# Reshaping a minibinder against a bacterial acetyltransferase

A tryptophan lies on one strand of the target site, in a patch it shares with phenylalanines and arginines. The target is a bacterial ribosomal protein N-acetylase, and the binder is a 73-residue miniprotein with three helices and a C-terminal tail. Every structure and binding effect described here comes from prediction, and none has been measured.

Target sequence: MNNAPILFESDRLLFREFTPEDARGMFELNLAPEVLKFTGDAPFNSIDEARSFITNYTQYQDRGYGRWTVLLKDTNEYLGWCGLKYIPEYMDIDLGYRFLRKYWGQGMATEASKATLSYGFNHLNMDRIVGRAHVDNHASIRVLEKAGLSFEKEMEYDIGPTVQYVKLK

Starting binder: SAMQDFQQELRAEATGPNILETARRRVTEYLAEVEAGAEPRLDEKQRKYAIRRLKRMLIAIAAGQMDLQFTLV

Computed backbone of the complex, before any changes:
Amino acid sequence: MNNAPILFESDRLLFREFTPEDARGMFELNLAPEVLKFTGDAPFNSIDEARSFITNYTQYQDRGYGRWTVLLKDTNEYLGWCGLKYIPEYMDIDLGYRFLRKYWGQGMATEASKATLSYGFNHLNMDRIVGRAHVDNHASIRVLEKAGLSFEKEMEYDIGPTVQYVKLK
Amino acid sequence: SAMQDFQQELRAEATGPNILETARRRVTEYLAEVEAGAEPRLDEKQRKYAIRRLKRMLIAIAAGQMDLQFTLV
Repeated sequence: MNNAPILFESDRLLFREFTPEDARGMFELNLAPEVLKFTGDAPFNSIDEARSFITNYTQYQDRGYGRWTVLLKDTNEYLGWCGLKYIPEYMDIDLGYRFLRKYWGQGMATEASKATLSYGFNHLNMDRIVGRAHVDNHASIRVLEKAGLSFEKEMEYDIGPTVQYVKLK
Repeated sequence: SAMQDFQQELRAEATGPNILETARRRVTEYLAEVEAGAEPRLDEKQRKYAIRRLKRMLIAIAAGQMDLQFTLV
């Protein structure tokens, strides 16, 4: 049984907080090298490790927002996550997403990003949301553009040369 | 990569009730190793990026963030 309420939705997608029942999907999401290519993140060592990450994820309590589980509305299938994260170093809020490889090429990241931005601006009253992608991550840059973010600057980030895009309320 | 291996080690070690304190200690220790050039898998450019990332992790930990990943798209 899903023990987290649906926070918002789009045409095809439902968004909710992470739950321990997401552990298998989270583990599988982060196995694929092509999913992790530009992230700097390591895969989880086990489903139990993914479950521990979820149970230790305190952003919702601390901030009132975070990365959210994305489900397909019609089937309740796990697709990945999309959400908002406060970045203490830059004192800003970034949009991020990660989807299972089998759902790529279907506009899911763009749809999820648009819905997440709307929730952040309209429900959470945010004023400014950024997106950061490695300069070679052309697919992610296109998602940011299609979601309505505009190029702001180039920067050096911990994974190398990076572009920052921005959307204002 | 060296940073991915460190991330996996950190997740395995930073468990239980003092997860932030364990993470702070381990990141501080590894940052010192990288700054000292004691991580042979990193060339000079990679070392600069690793140092930047480890310092950002310390800033996040100081702000109480348990999520040390999922920052980039």

Each round mutates the running best, which at first is the starting binder.

## Round 1: Q8→D and M66→A

Do Q8→D and M66→A do anything to predicted binding? Yes, they weaken it greatly, and both are discarded. In the binder's first helix, Q8 hydrogen-bonds to target N45 and the P43 backbone, while M66 in the tail only grazes target N56. The shorter, charged aspartate may be unable to keep those bonds, but the variant has no reliable pose to inspect.

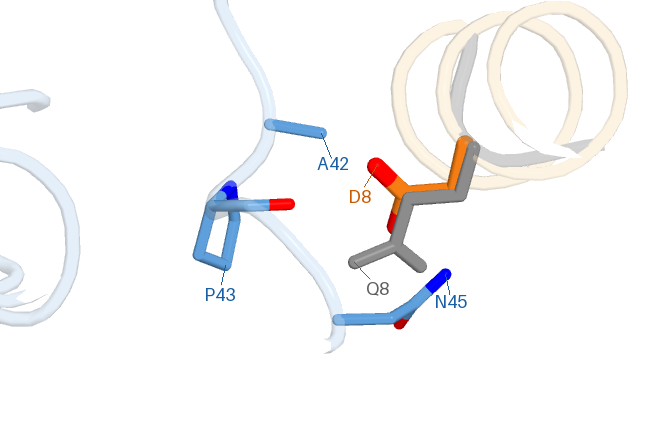
Binder Q8→D laid onto the earlier pose, with the old side chain gray, the new one orange, and target A42, P43 and N45 blue. Here and below, any dashes link polar atoms that lie close in one sampled model; a bond that most other predictions lack is treated as absent in the text.

## Round 2: A23→Q and Y49→R

Suppose someone swaps in A23→Q and Y49→R. Would that be an upgrade? Yes, a predicted upgrade, and this becomes the running best. Binder position 23, in the second helix, makes no lasting contact either way. In the third helix, Y49 hydrogen-bonds to target E156; arginine gives up that bond and lies along target D158, I159 and G160. A positive charge plausibly suits this acidic stretch, though neither mutation is tested alone.

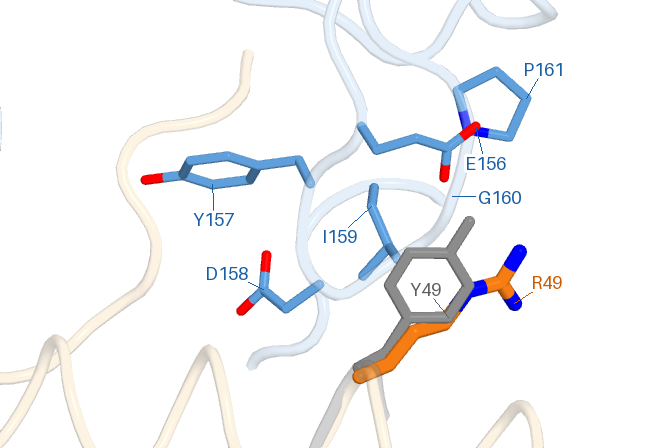
Binder Y49→R beside target residues E156 through P161.

## Round 3: Q4→T, A12→G, R56→I and A63→R

How does the variant with Q4→T, A12→G, R56→I and A63→R compare with the running best? It is predicted to bind far more weakly and is dropped. Binder Q4 bonds to the target D41 backbone, A12 brushes target E49, and A63 rests on target P88. Binder R56 forms a salt bridge with target E89, which isoleucine cannot do. With no dependable pose, the blame cannot be divided.

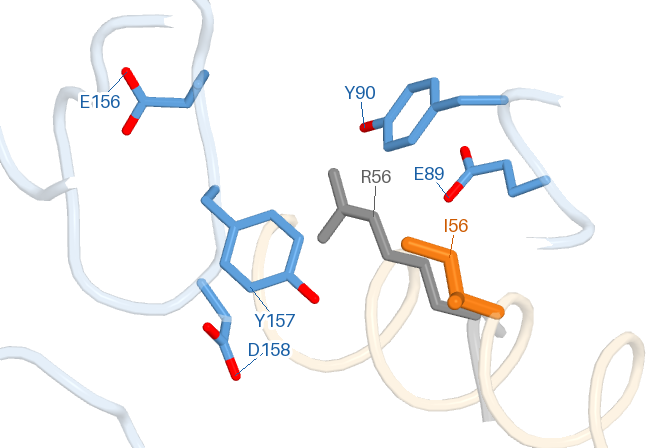
Binder R56→I near target E89, Y90, Y157 and D158.

## Round 4: R49→M, I59→K, F70→M and V73→I

What is your best estimate for R49→M, I59→K, F70→M and V73→I together? They weaken binding, by this prediction, and none is kept. Binder M49 retains target I159 but leaves D158 and G160, and K59 leaves target P88. Binder M70 gains contact with target F18, F53, R67 and W81, while the bulkier I73 loses the backbone pairing with target R132. The losses appear to outweigh the gains.

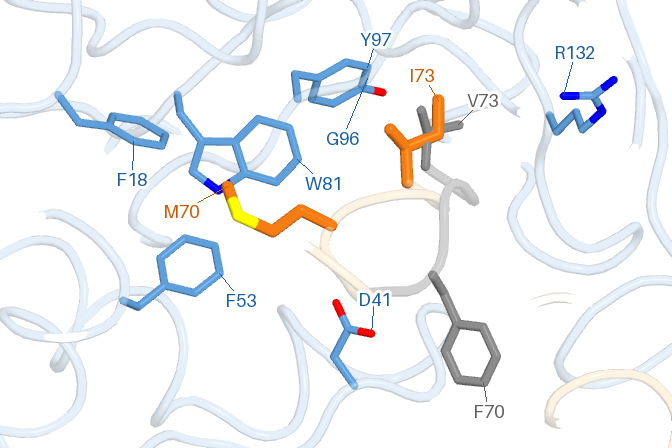
Binder V73→I and F70→M among target F18, F53, W81, G96, Y97 and R132.

## Round 5: I59→L and Q65→R

Do I59→L and Q65→R make this a weaker binder? Yes, far weaker in the prediction, so the running best stays. Binder I59 lies against target P88 and E89, and Q65 touches P88 while bonding to the target Y86 backbone. No trustworthy pose emerges for the variant. This corner may be particular about side-chain shape.

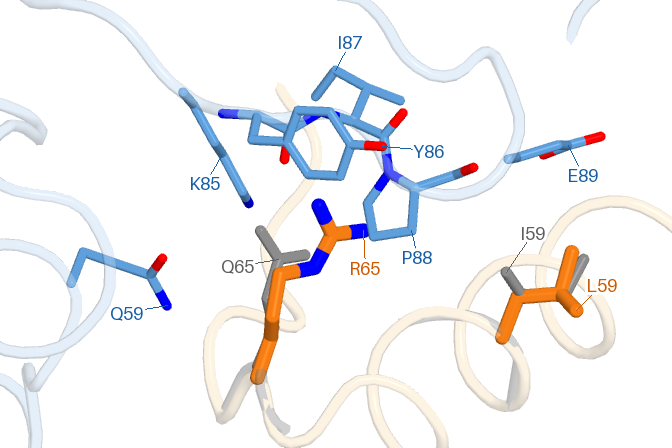
Binder Q65→R and I59→L laid onto the earlier pose, near target Y86, P88 and E89.

## Round 6: R11→T and Q65→I

A colleague thinks R11→T with Q65→I binds more poorly than the running best. Does the prediction agree? Yes, by a wide margin, and the pair is rejected. Binder R11 reaches from the first helix to the backbone of target A42 and P43. Threonine is probably too short for that, and isoleucine has no polar group to replace the Q65 bond to target Y86. The variant's pose is unresolved.

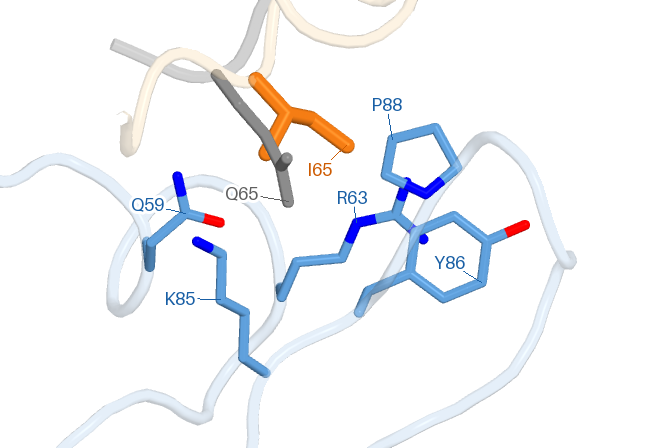
Binder Q65→I near target Q59, R63, K85, Y86 and P88.

## Round 7: Q7→A and F70→Y

Do Q7→A and F70→Y change predicted binding at all? Yes, they weaken it, and neither is retained. Binder Q7 touches target D41 and bonds to the A42 backbone, whereas alanine falls out of contact. Binder Y70 keeps the backbone bond that F70 makes to target D41. The missing glutamine is the more visible loss, though binder R49 also slips off target D158.

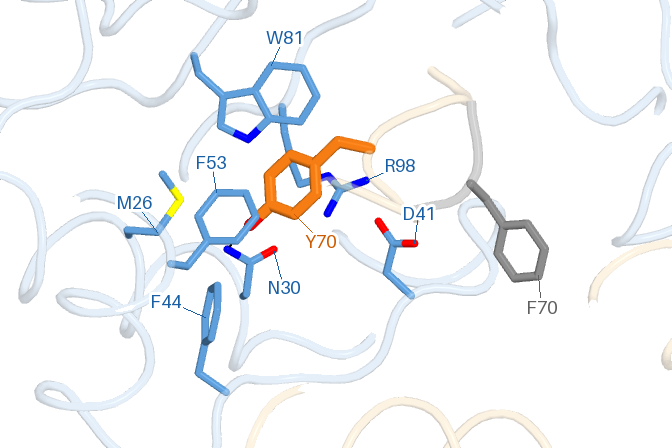
Binder F70→Y, with the old binder laid onto the new pose, near target D41, F53, W81 and R98.

## Round 8: Q7→M, R53→L, R56→Q and F70→V

Would swapping in Q7→M, R53→L, R56→Q and F70→V be an upgrade? No, a large predicted downgrade, and it is set aside. Binder R53 forms salt bridges with target D41 and D158, and R56 with target E89; neutral replacements can form none of them. Methionine also lacks the amide that binder Q7 uses, while valine shrinks binder position 70. The prediction settles on no pose, so lost charge is only a likely explanation.

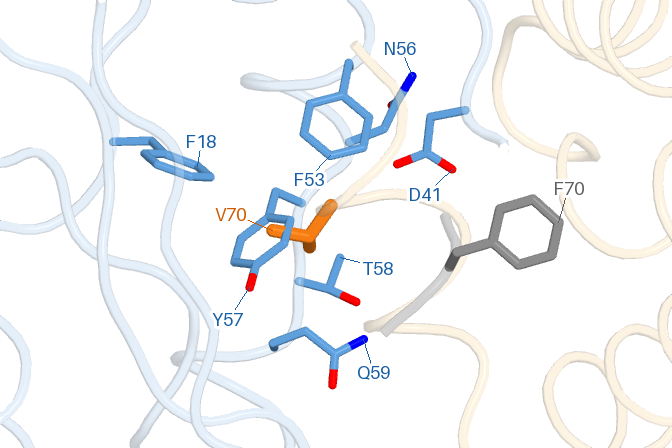
Binder F70→V laid onto the earlier pose, near target F18, D41, F53 and Y57.

## Round 9: A12→Q and D67→S

How does the variant carrying A12→Q and D67→S bind, relative to the running best? Much more weakly, as modelled, so it goes no further. Binder Q12, like the alanine, merely skims the target. In the tail, S67 still touches target F53 and Y57 but loses the salt bridge and backbone bond that D67 makes with target K85. This suggests that the lysine helps anchor the tail.

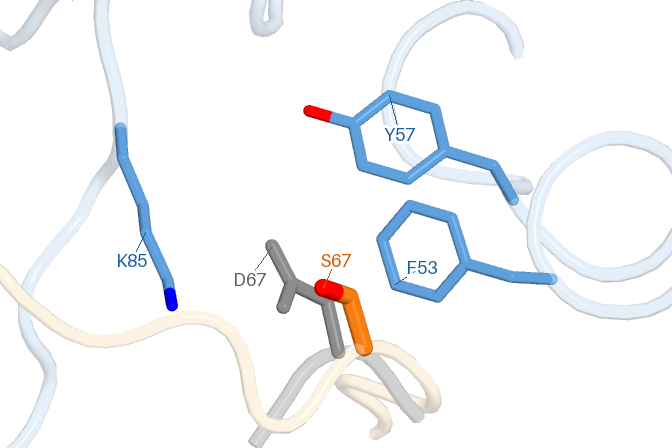
Binder D67→S beside target F53, Y57 and K85.

## Round 10: R11→G and R53→M

Would you expect R11→G and R53→M to strengthen, weaken or preserve binding? They are predicted to weaken it severely and are discarded. Glycine removes the binder side chain that bonds to target A42 and P43, and it may loosen the helix. Methionine has no charge to offer target D41 and D158. Either could explain why no convincing pose is found.

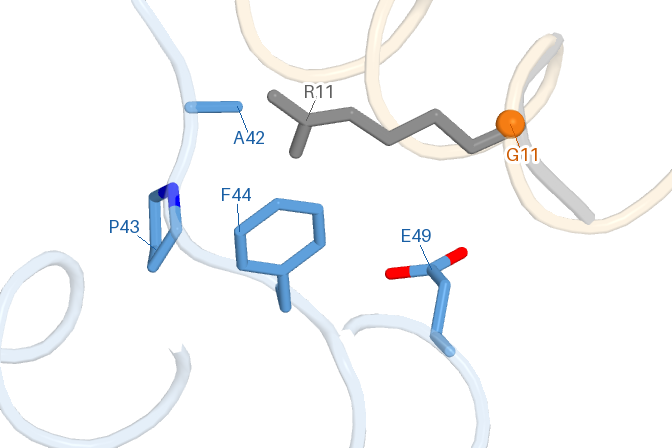
Binder R11→G laid onto the earlier pose, near target A42, P43, F44 and E49.

## Round 11: R56→I and F70→L

Is the binder weaker with R56→I and F70→L? Yes, far weaker by prediction, and the running best stands. Binder I56 still touches target E89 but loses the salt bridge, along with the arginine's contacts to target Y90 and Y157. Binder L70 only brushes the surface and lacks the backbone bond to target D41. Both positions appear to lose their polar attachments.

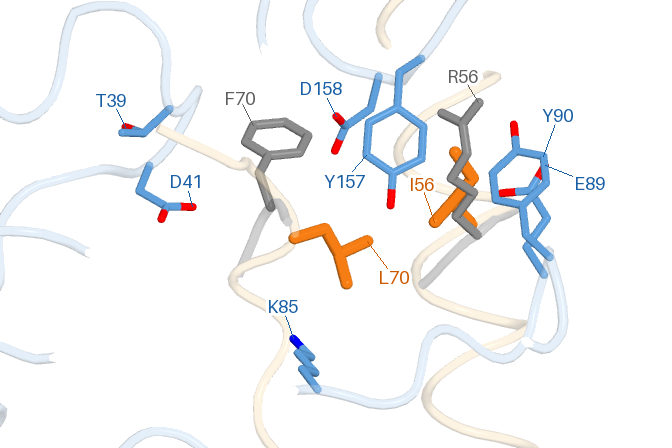
Binder F70→L and R56→I near target D41, K85, E89, Y90 and Y157.

## Round 12: R53→K and R56→W

Is a colleague right to expect poorer binding from R53→K and R56→W? Yes, the predicted drop is large, and neither is kept. Binder K53 preserves the salt bridge to target D158 but not the links to D41 and G40, perhaps because lysine lacks arginine's broad, forked tip. Binder W56 touches target E89 without pairing with its charge. Binder Q7 also loses hold of target D41 and A42.

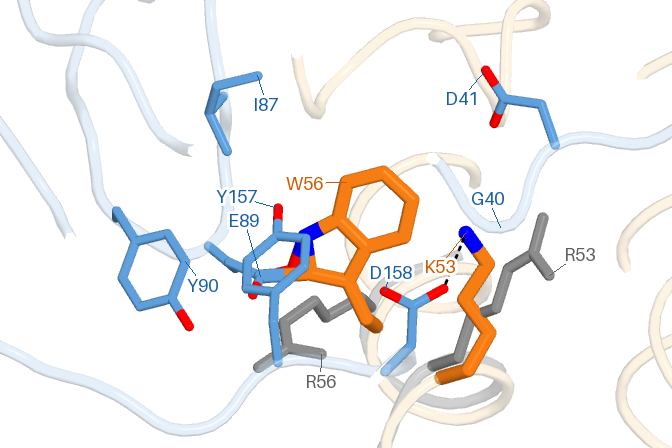
Binder R56→W and R53→K near target G40, D41, E89 and D158.

## Round 13: Q8→Y and Q69→K

Do Q8→Y and Q69→K have any effect on predicted binding? Yes, they weaken it sharply, and both are dropped. Tyrosine puts a bulky ring where binder Q8 bonds to target P43 and N45. Binder Q69 lies against target D41 and F53, with its backbone bonded to target K85, whose charge might repel another lysine. Without a credible pose, these remain guesses.

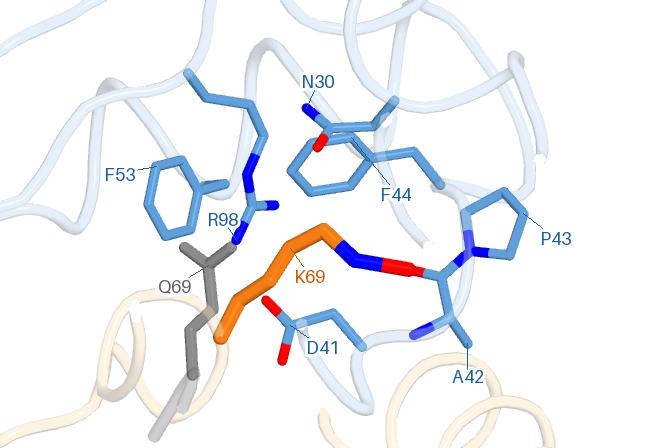
Binder Q69→K near target D41, F44, F53 and R98.

## Round 14: Q7→V and F70→R

Suppose we try Q7→V and F70→R. Is that an upgrade? No, a steep predicted downgrade, which is not carried forward. Valine cannot reproduce the bond from binder Q7 to target A42. Arginine at binder position 70, whose backbone bonds to target D41, adds positive charge to a tail running near target K85 and R98. Repulsion is possible, but the variant cannot be placed with confidence.

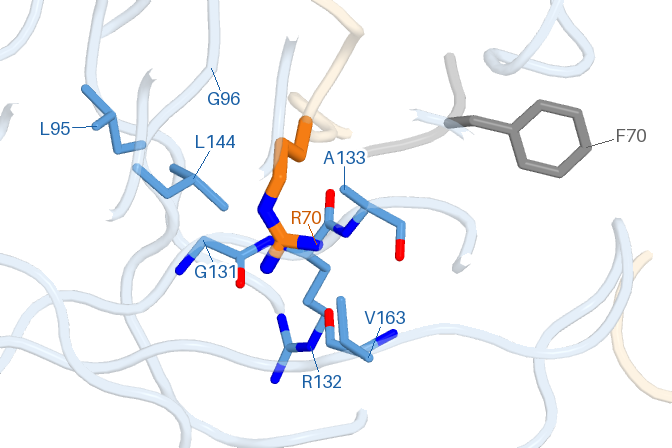
Binder F70→R laid onto the earlier pose, near target G96, R132, A133 and L144.

## Round 15: A38→R, M66→K, Q69→E and T71→D

How do A38→R, M66→K, Q69→E and T71→D together compare with the running best? The variant is predicted to bind more tightly and takes its place. Binder loop position 38 stays clear of the target. Where M66 made only glancing contact, binder K66 bonds to target T58 and pairs with target D62. Binder D71 turns a simple contact with target K85 into a salt bridge. The new charge pairs may outweigh the strain of putting binder E69 near target D41 and binder D71 near target D158.

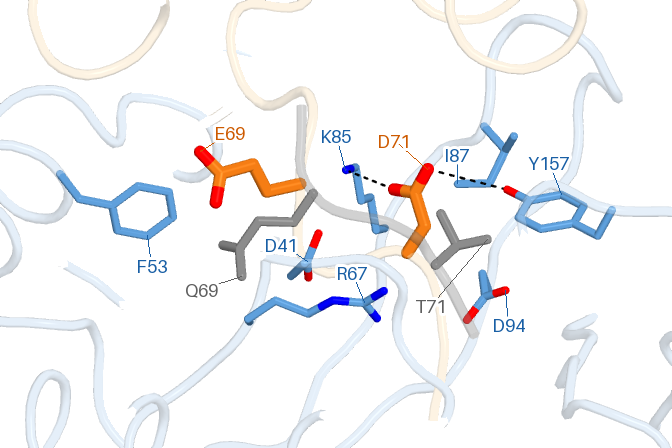
Binder T71→D and Q69→E near target D41, F53, R67 and K85.

## Round 16: I61→A and Q65→D

What would you estimate for I61→A and Q65→D? They weaken binding, by this prediction, and are not adopted. Binder position 61, in the third helix, has no stable target contact before or after. Binder D65 gains a salt bridge to target R63 but gives up the glutamine's hold on target Y86 and P88. That may be a poor trade, although alanine could also affect the binder's own fold.

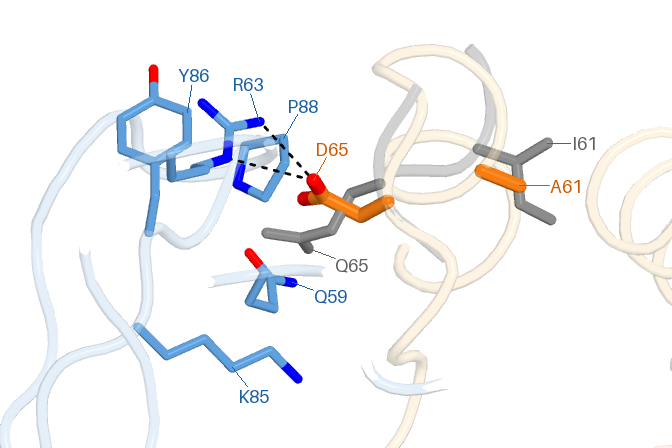
Binder Q65→D and I61→A, with target R63, Y86 and P88.

## Round 17: Q7→Y, Q8→F, I19→L and A63→K

Do Q7→Y, Q8→F, I19→L and A63→K make a weaker binder? Yes, a far weaker one as computed, so the running best is unchanged. The binder's glutamines bond along the target loop from D41 to N45, and neither aromatic replacement stays in touch with it. Binder L19 loses target N56, K63 loses target P88, and even the unmutated Q4 lets go of target D41. The first helix appears to lose much of its grip.

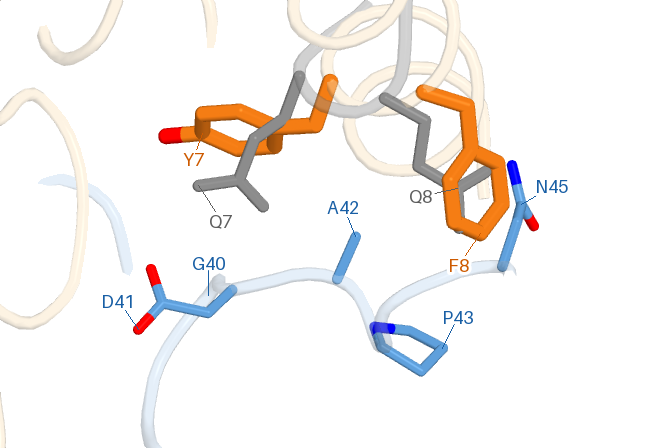
Binder Q8→F and Q7→Y beside target G40, D41, A42, P43 and N45.

## Round 18: E69→Q and F70→E

A colleague suspects that E69→Q with F70→E binds more poorly. Is that so? No, it is predicted to bind more strongly and becomes the running best. Restoring binder Q69 removes a negative charge beside target D41. In the preceding design, binder F70 sits among target F18, M26, F53, R67, W81 and R98. Binder E70 instead lies against target G40 and Y157, close to the like charge of D158. Binder D71 now occupies the space by target W81, forming salt bridges with target R67, K85 and R98. This rearrangement may explain the gain, though the two mutations are not separated.

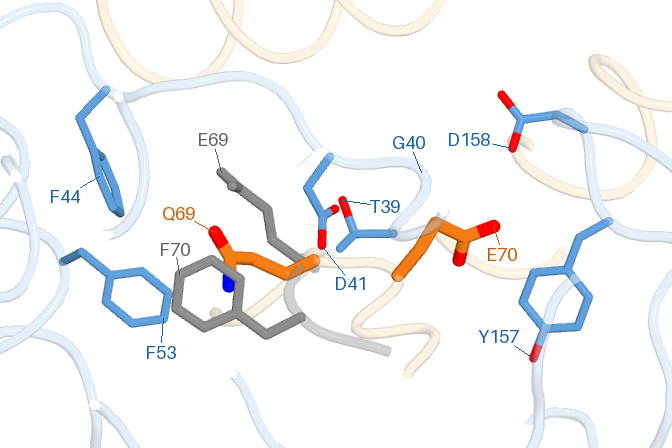
Binder F70→E and E69→Q, with the old binder laid onto the new pose, near target G40, D41, F53, Y157 and D158.

## What this target wants

The design from round 18 is the overall best, with a confidently modelled interface and far better predicted binding than the start. It carries A23→Q, A38→R, Y49→R, M66→K, F70→E and T71→D.

Final binder: SAMQDFQQELRAEATGPNILETQRRRVTEYLAEVEAGREPRLDEKQRKRAIRRLKRMLIAIAAGQKDLQEDLV

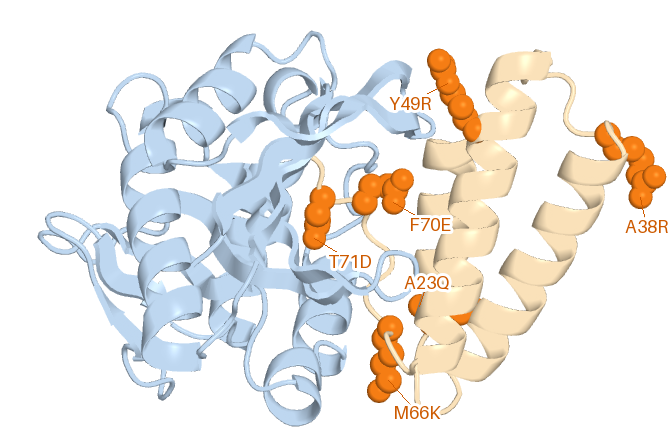
The final complex, with the target pale blue, the binder pale orange, and side chains that differ from the start as orange spheres.

Because the mutations come in groups, preferences at single positions are inferences. In the binder's first helix, the predictions favor polar side chains that can bond to the backbone of the target's D41–P43 loop: Q4, Q7, Q8 and R11. In the third helix they favor arginines at 49, 53 and 56, facing target E156, D41, D158 and E89. Binder I59, A63 and Q65 fit around target P88.

In the tail, the predictions favor acidic binder residues at 67 and 71 to meet target K85, R67 and R98, with neutral Q69 beside target D41. Binder position 70 need not be aromatic, since glutamate serves in the best design. Binder L72 and V73 supply nonpolar contact and pair their backbones with target T39 and R132, respectively.

The predictions argue against replacing the first helix's glutamines with aromatic or nonpolar residues, giving up binder R11, R53, R56 or Q65, or removing the charge of binder D67. Even around target W81, they favor a design that pairs with the neighboring positive charges over one that fills the space with a ring.